Q: The target is a bacterial DUF3127 domain-containing protein: MSDSKVTGVVHLIEETKTYGAKGFRKRMVVLEQDKGSFTNYVPVEFTRDSCDTVDELKVGDEVEVQYRLNGRRWQKDEQSEVRFFVNVEAMSFRITGDGAHSDSMSERVSDPNDAFSEAGDDEAPF

The starting design is an 82-residue minibinder: QSIIEIIRKMAEKAGSMEELYNSFYSFVDEKFSDEMLDKLYDFIQQYLGFYGSQMEGLDKSDYEAFADEMIEALKEFLKQNQ

This is the structural model for those sequences.
Amino acid sequence: MSDSKVTGVVHLIEETKTYGAKGFRKRMVVLEQDKGSFTNYVPVEFTRDSCDTVDELKVGDEVEVQYRLNGRRWQKDEQSEVRFFVNVEAMSFRITGDGAHSDSMSERVSDPNDAFSEAGDDEAPF
Amino acid sequence: QSIIEIIRKMAEKAGSMEELYNSFYSFVDEKFSDEMLDKLYDFIQQYLGFYGSQMEGLDKSDYEAFADEMIEALKEFLKQNQ
Repeated sequence: MSDSKVTGVVHLIEETKTYGAKGFRKRMVVLEQDKGSFTNYVPVEFTRDSCDTVDELKVGDEVEVQYRLNGRRWQKDEQSEVRFFVNVEAMSFRITGDGAHSDSMSERVSDPNDAFSEAGDDEAPF
Repeated sequence: QSIIEIIRKMAEKAGSMEELYNSFYSFVDEKFSDEMLDKLYDFIQQYLGFYGSQMEGLDKSDYEAFADEMIEALKEFLKQNQ
């Protein structure tokens, strides 16, 4: 059994978009992956009934998403350029943490009575 | 009047691929039972897909060609579900 999984921190949750009267539904969630020297952003797309499961997520959640890739080659006629489209369709997910990026910070005492010297640094960067 | 003419007119009227897909889904919602719609949505998503902003560079002639593929998707779906 092949597992196609992507992990990240929920960066953006879009509203559900419906096509037709109450027909086909789609909902995009963008995952953020800290790669050290850059940040990677992975849009994943929920469809139909899976859109409702996104209500369990919030920005900042650390998640693992099981996905499949959908891709299409498009060329309107033989004289036109060929285009390739791809999306990452979310099949299921699990929440794997509390959504904090603590593993990139120095070790800290978690006692709330201790003085925090720069507790806000992990949400401040540009 | 015919399904073909209706779908081709969607392409003539659409200002974007998003509008074309919205018109297409509105049409199938009216024409198919709820039971068939579950199967049809799966089929459309796999057969045609919908790639959002990646399709924004497409123009009117692309919409017309895509409408032909929407027609073929419906034909193929009906063939498989008869």

How does it sit?

A: All structures and binding effects here are computed, with nothing measured. Binder helix 2 lies against target Tyr19, Phe24 and the loop between them, while helix 3 reaches target Arg48 and Arg72. The following loops and helices cover target Trp74, Lys76 and Phe85. Residues are the binder's unless marked as the target's, and the template is the best design so far.

Q: Asp29 hydrogen-bonds to target Ala21's backbone, Tyr47's backbone to target Arg72, and Gln54 to target Val86's backbone. Does the Asp29Glu, Tyr47Leu, Gln54Glu variant show enhanced affinity over the start?

A: No, predicted affinity is greatly diminished. Glu29 bonds to more of the target loop and Leu47 keeps its backbone bond, but Glu54 loses the bond to target Val86, which may contribute.

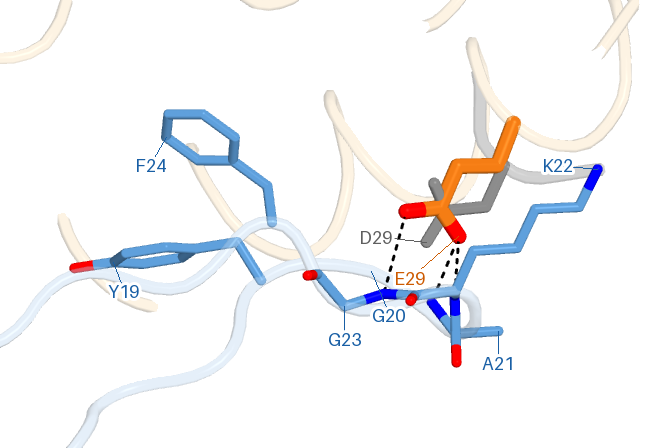
Asp29Glu beside target Ala21, Lys22 and Gly23, with the old side chain gray, the new one orange and target residues blue. These views use one predicted model apiece and draw its polar contacts as dashes; only those that persist from model to model count as bonds in the text.

Q: Tyr25 rests on target Tyr19 and Phe24, Phe50 on target Tyr19 and Lys26, and Leu58 on target Arg83 and Phe85. Would you keep or drop Tyr25Lys, Phe50Lys and Leu58Val?

A: Drop them; predicted binding suffers badly, and no reliable pose emerges. Lysines probably substitute poorly for rings lying against aromatic and positive residues.

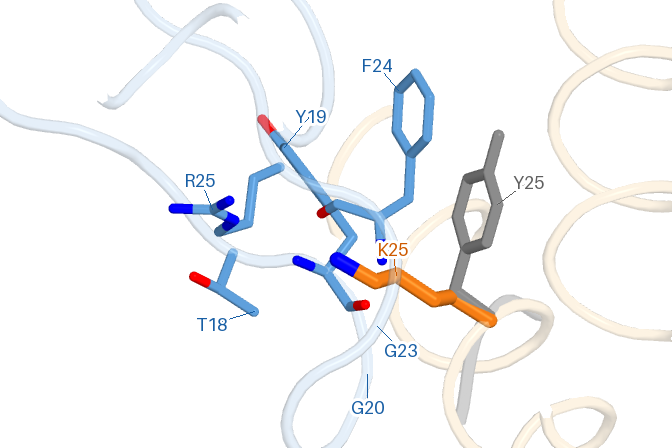
Tyr25Lys laid onto the template's pose, near target Tyr19 and Phe24.

Q: Asn22 touches target Tyr19 and Gly20, and Tyr41 touches target Gly23, Phe24 and Arg48. How do Asn22Ser and Tyr41Leu affect the thermodynamic favourability of binding?

A: It goes down sharply in the prediction. Ser22 loses target Tyr19 and Leu41 loses target Gly23, suggesting that the smaller side chains leave this patch underfilled.

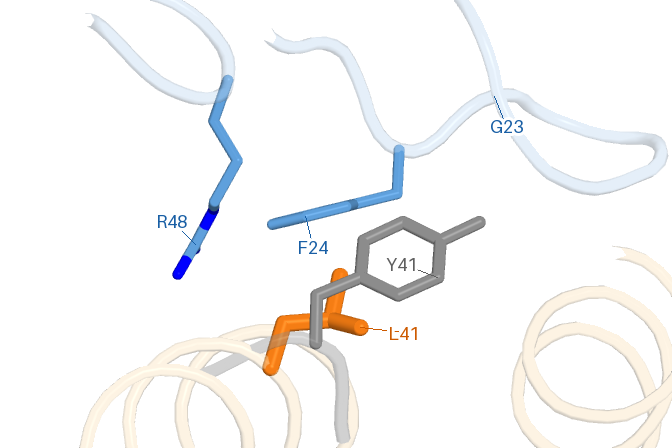
Tyr41Leu with target Gly23, Phe24 and Arg48.

Q: Tyr51 spans target residues 70–72 and 85–87, Leu58 meets target Arg83 and Phe85, and Phe66 meets target Arg72 and Trp74. Does the Tyr51His, Leu58Ala, Phe66Ile variant enhance binding?

A: No, it reduces predicted binding. His51 retains only target Phe85, Ile66 only target Trp74, and Ala58 has no lasting contact. Lost packing is the likely cost.

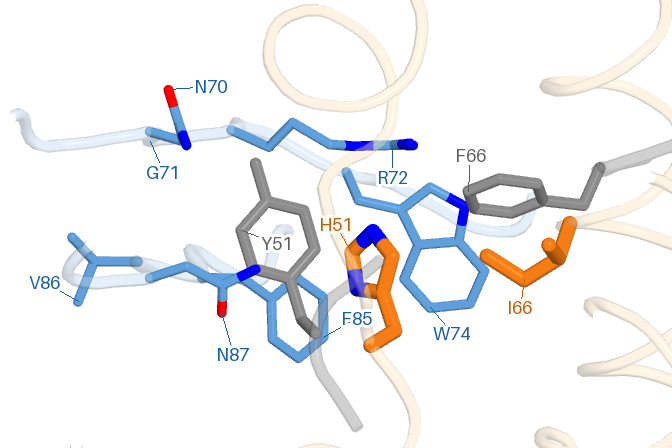
Tyr51His and Phe66Ile with target Arg72, Trp74 and Phe85.

Q: Say whether replacing those same two rings through Tyr51Thr and Phe66Met raises binding.

A: It doesn't; it lowers modelled binding. Thr51 makes no consistent contact, and Met66 keeps target Trp74 but loses target Arg72. Removing both rings probably uncovers too much surface.

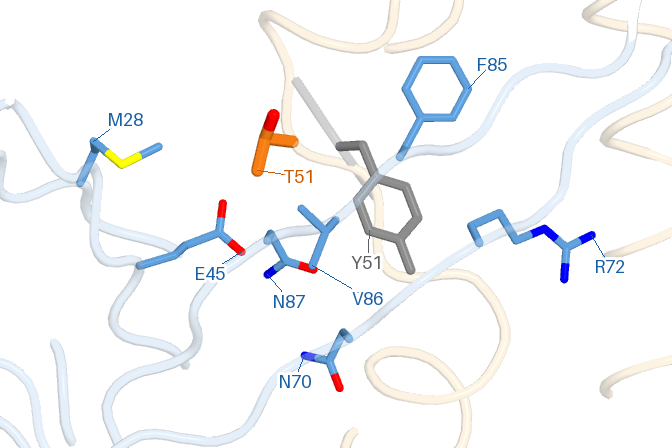
Tyr51Thr with target Met28, Arg72, Phe85 and Asn87.

Q: Tyr25 covers target Tyr19 and Phe24, Gln54 meets target Phe85 and Val86, and Glu69 forms a salt bridge with target Arg72. Do Tyr25Thr, Gln54Phe and Glu69Tyr improve binding?

A: No, they make predicted binding much worse. Thr25 loses target Phe24, Phe54 loses the hydrogen bond to target Val86, and Tyr69 trades the salt bridge for a hydrogen bond and packing. Any of these could matter.

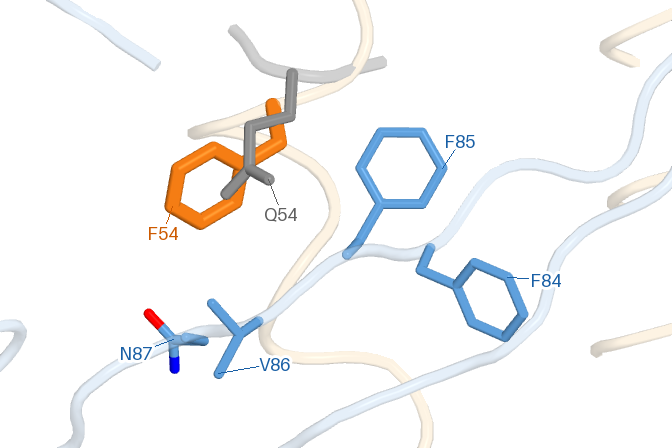
Gln54Phe with target Phe85, Val86 and Asn87.

Q: Tyr25 and Tyr41 both touch target Phe24, while Ser26 grazes target Gly20 and Ala21. Does the Tyr25Val, Ser26His, Tyr41Trp variant show enhanced affinity?

A: No, computed affinity is much diminished. The binder cannot be placed with confidence, so contacts offer no explanation, though a disturbed fit around target Phe24 is plausible.

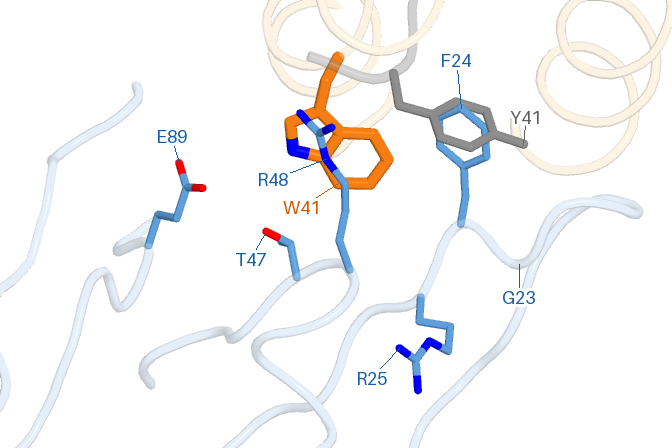
Tyr41Trp with target Gly23, Phe24 and Arg48.

Q: Gln46 has no stable partner, and Asp62 hydrogen-bonds to target Trp74 and pairs with target Lys76. Would you keep or drop Gln46Met with Asp62Glu?

A: Drop the pair; modelled binding suffers heavily. Met46 only brushes target Asn70, while Glu62 lies against target Trp74 and moves its salt bridge to target Arg83. These contacts don't reveal which mutation is responsible.

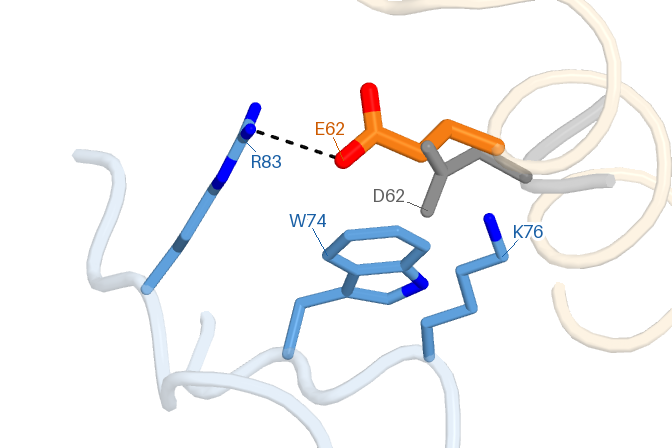
Asp62Glu with target Trp74, Lys76 and Arg83.

Q: Ser26 skims target Gly20 and Ala21, Leu58 touches target Arg83 and Phe85, and Asp62 holds target Trp74 and Lys76. How do Ser26Asp, Leu58Phe and Asp62Glu affect the favourability of binding?

A: It goes up in the prediction, and this variant becomes the template. Asp26 hydrogen-bonds to target Ala21's backbone, Phe58 adds contact with target Trp74, and Glu62 pairs with target Arg83 while touching target Trp74 and Lys76. Fuller aromatic packing and the extra loop bond may help. Asp62Glu also appears in the previous variant, so it guarantees nothing.

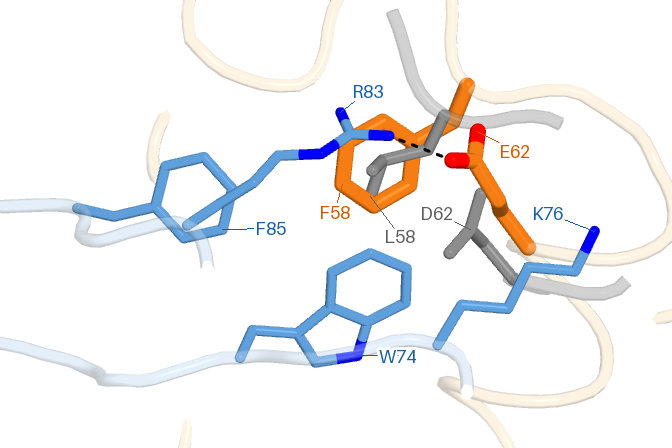
Asp62Glu and Leu58Phe with target Trp74, Lys76, Arg83 and Phe85.

Q: Now Leu37 touches target Lys22, Gln45 hydrogen-bonds to target Lys26 and Glu45, and Glu69 pairs with target Arg72. Does the Leu37Phe, Gln45Val, Glu69Gln variant enhance binding?

A: No, it greatly reduces predicted binding and leaves the pose uncertain. Valine cannot make those hydrogen bonds and glutamine lacks the charge, so lost polar interactions are a possible cause.

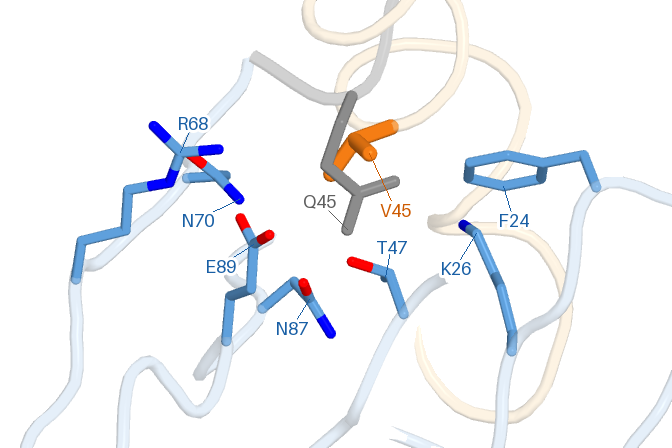
Gln45Val laid onto the template's pose, near target Lys26, Thr47 and Glu89.

Q: Gln46 leans on target Arg68, and Gln54 touches target Phe85 and bonds to target Val86's backbone. Say whether Gln46Glu with Gln54Ile raises binding.

A: It doesn't; computed binding falls steeply, despite a new salt bridge from Glu46 to target Arg68. Ile54 keeps the packing but loses the hydrogen bond, again suggesting that glutamine's amide matters here.

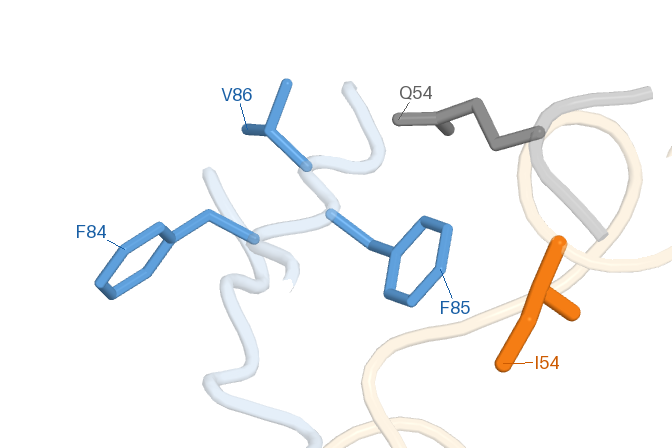
Gln54Ile with target Phe84, Phe85 and Val86.

Q: Gln45 bonds to target Lys26 and Glu45, and Tyr51 lies across target Arg72, Phe85, Val86 and Asn87. Do Gln45Glu and Tyr51Thr improve binding?

A: Yes, predicted binding improves, and both join the template. Binder Glu45 forms a salt bridge with target Lys26, touches target Phe24 and bonds through its backbone to target Arg72, although it sits near the like-charged target Glu45. Thr51 meets target Met28, and Tyr21 gains a bond to target Lys26. The new bonds may outweigh the repulsion. Tyr51Thr fares poorly alongside Phe66Met, so its value may depend on context.

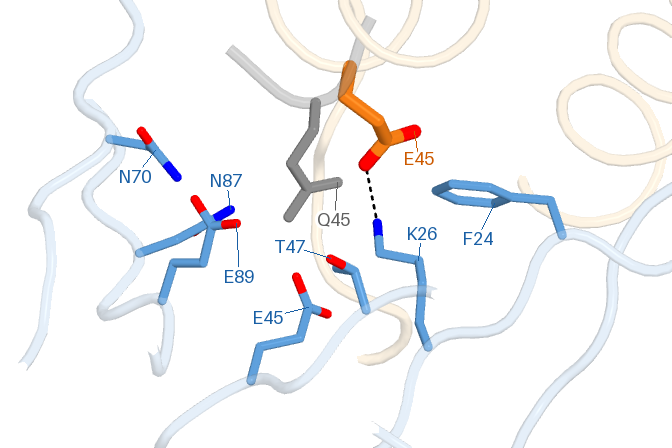
Gln45Glu with target Phe24, Lys26 and Glu45.

Q: Asp29 bonds to the backbone of target Ala21 and Lys22, Asp42 pairs with target Arg48, and Tyr47 grazes target Arg72. Does the Asp29Glu, Asp42Lys, Tyr47Phe variant show enhanced affinity?

A: No, expected affinity is strongly diminished. Glu29 keeps the loop bonds and Phe47 remains peripheral, but Lys42 puts a positive charge beside target Arg48. That reversal is the likeliest cause.

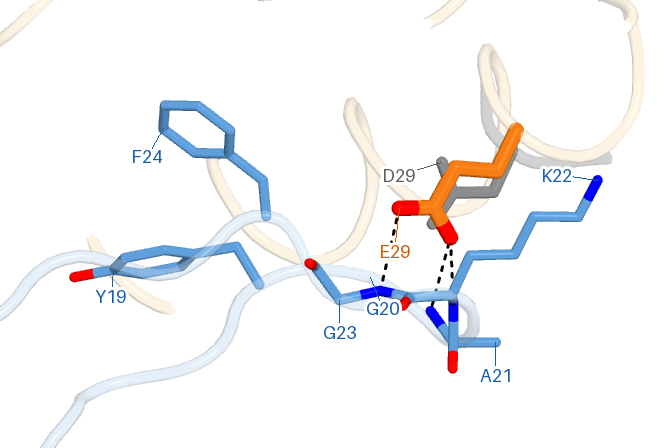
Asp29Glu with target Gly20, Ala21 and Lys22.

Q: Glu18 engages target Lys17 and Tyr19, Asp26 bonds to target Ala21, and Glu62 engages target Trp74, Lys76 and Arg83. Would you keep or drop Glu18Met, Asp26Tyr and Glu62Tyr?

A: Drop them; predicted binding suffers. All three still touch the target, and Tyr62 hydrogen-bonds to target Arg83. That probably fails to repay the lost loop bond and the salt bridges to target Lys17 and Arg83.

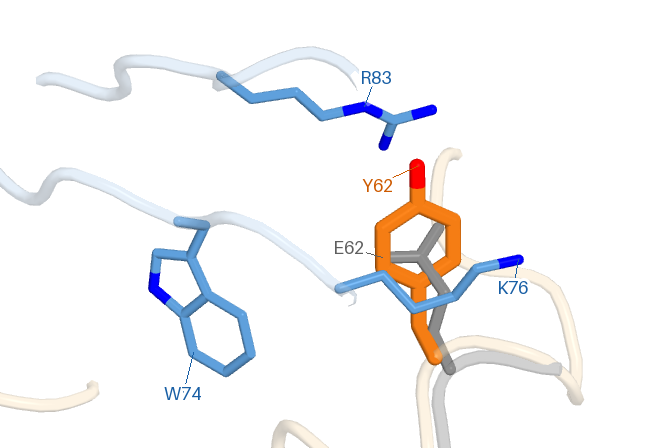
Glu62Tyr with target Trp74, Lys76 and Arg83.

Q: Asp29 holds target Ala21 and Lys22, Gly49's backbone bonds to target Arg72 and Asn87, and Ser61 brushes target Lys76. How do Asp29Gln, Gly49Arg and Ser61Glu affect the favourability of binding?

A: It is predicted to go far down, with no dependable pose. Arginine may not fit where glycine brings the backbone so close, though the other mutations could also contribute.

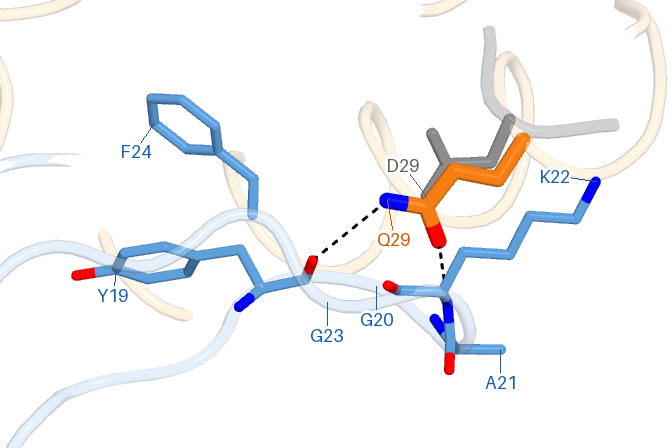
Asp29Gln with target Ala21, Lys22 and Gly23.

Q: Tyr25 covers target Tyr19 and Phe24, and binder Glu45 engages target Phe24, Lys26 and Arg72. Does the Tyr25Met, Glu45Asp variant enhance binding?

A: No, it reduces modelled binding. Met25 keeps both partners. Asp45 keeps the salt bridge, but loses its backbone bond to target Arg72 and sits near both target Glu45 and Glu89. The shorter acid may meet more repulsion, and methionine may pack less well than a ring.

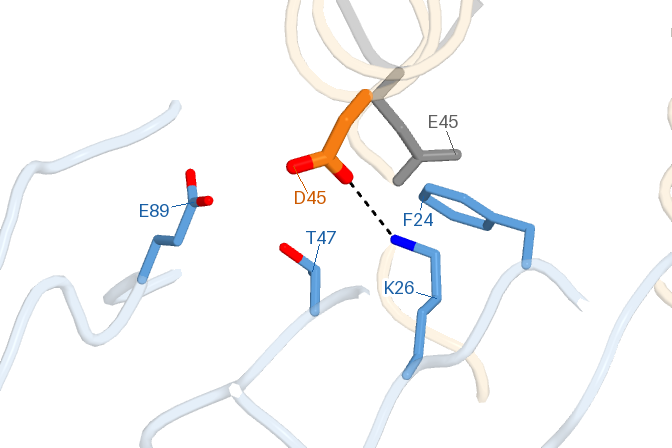
Glu45Asp with target Phe24, Lys26 and Glu89.

Q: Glu62 and Ala65 both contact target Trp74 and Lys76, and Glu62 pairs with target Arg83. Say whether Glu62Leu with Ala65Thr raises binding.

A: It doesn't; it lowers predicted binding substantially. Both new residues touch only target Trp74. Losing the acid's salt bridge and hydrogen bond probably hurts, as might extra bulk at position 65.

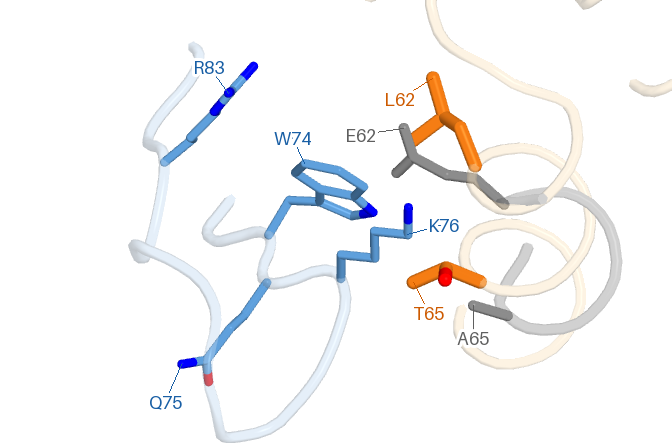
Glu62Leu and Ala65Thr with target Trp74, Lys76 and Arg83.

Q: Tyr41 rests on target Phe24 and Arg48, and Ala65 on target Trp74 and Lys76. Do Tyr41Gln and Ala65Ile improve binding?

A: No, they make computed binding far worse. Ile65 keeps its partners, but Gln41 loses target Arg48, and the backbone bonds from Glu45, Gln46 and Gly49 to target Arg72 disappear. The missing ring or the added bulk may shift how the binder sits.

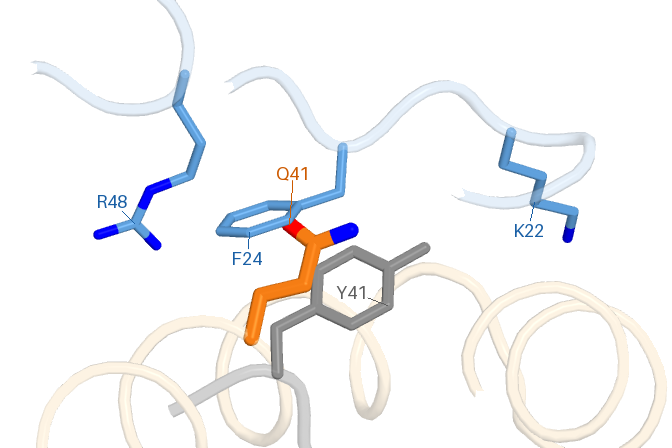
Tyr41Gln with target Lys22, Phe24 and Arg48.

Q: Which design is best overall?

A: The template carrying Ser26Asp, Gln45Glu, Tyr51Thr, Leu58Phe and Asp62Glu, which is predicted to bind far better than the start and has a confidently modelled interface: QSIIEIIRKMAEKAGSMEELYNSFYDFVDEKFSDEMLDKLYDFIEQYLGFTGSQMEGFDKSEYEAFADEMIEALKEFLKQNQ

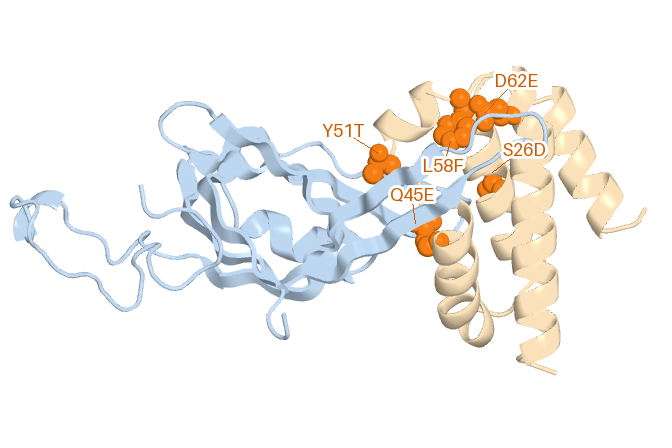
The final complex, with the target pale blue, the binder pale orange and side chains that differ from the start as orange spheres.

Q: What does this target want from a binder?

A: The mutations come in groups, so individual preferences are inferred. The predictions favor aromatic packing on two patches: Tyr25 and Tyr41 around target Tyr19 and Phe24, and Phe50, Phe58 and Phe66 around target Trp74 and Phe85.

They also favor acids facing positive residues, with binder Glu18, Asp42, Glu45 and Glu62 meeting target Lys17, Arg48, Lys26 and Arg83 respectively. Asp26 and Asp29 hold the target loop's backbone, and Gln54 supplies a hydrogen-bonding amide, which reaches target Asn87 in the final design. Small Gly49 and Ala65 appear to allow a close approach, while position 51 can do without a ring in this setting.

The predictions argue against lysines in the aromatic patches or opposite target Arg48, against replacing Gln54 or stripping the paired acids of their charge, and against added bulk at positions 49 and 65.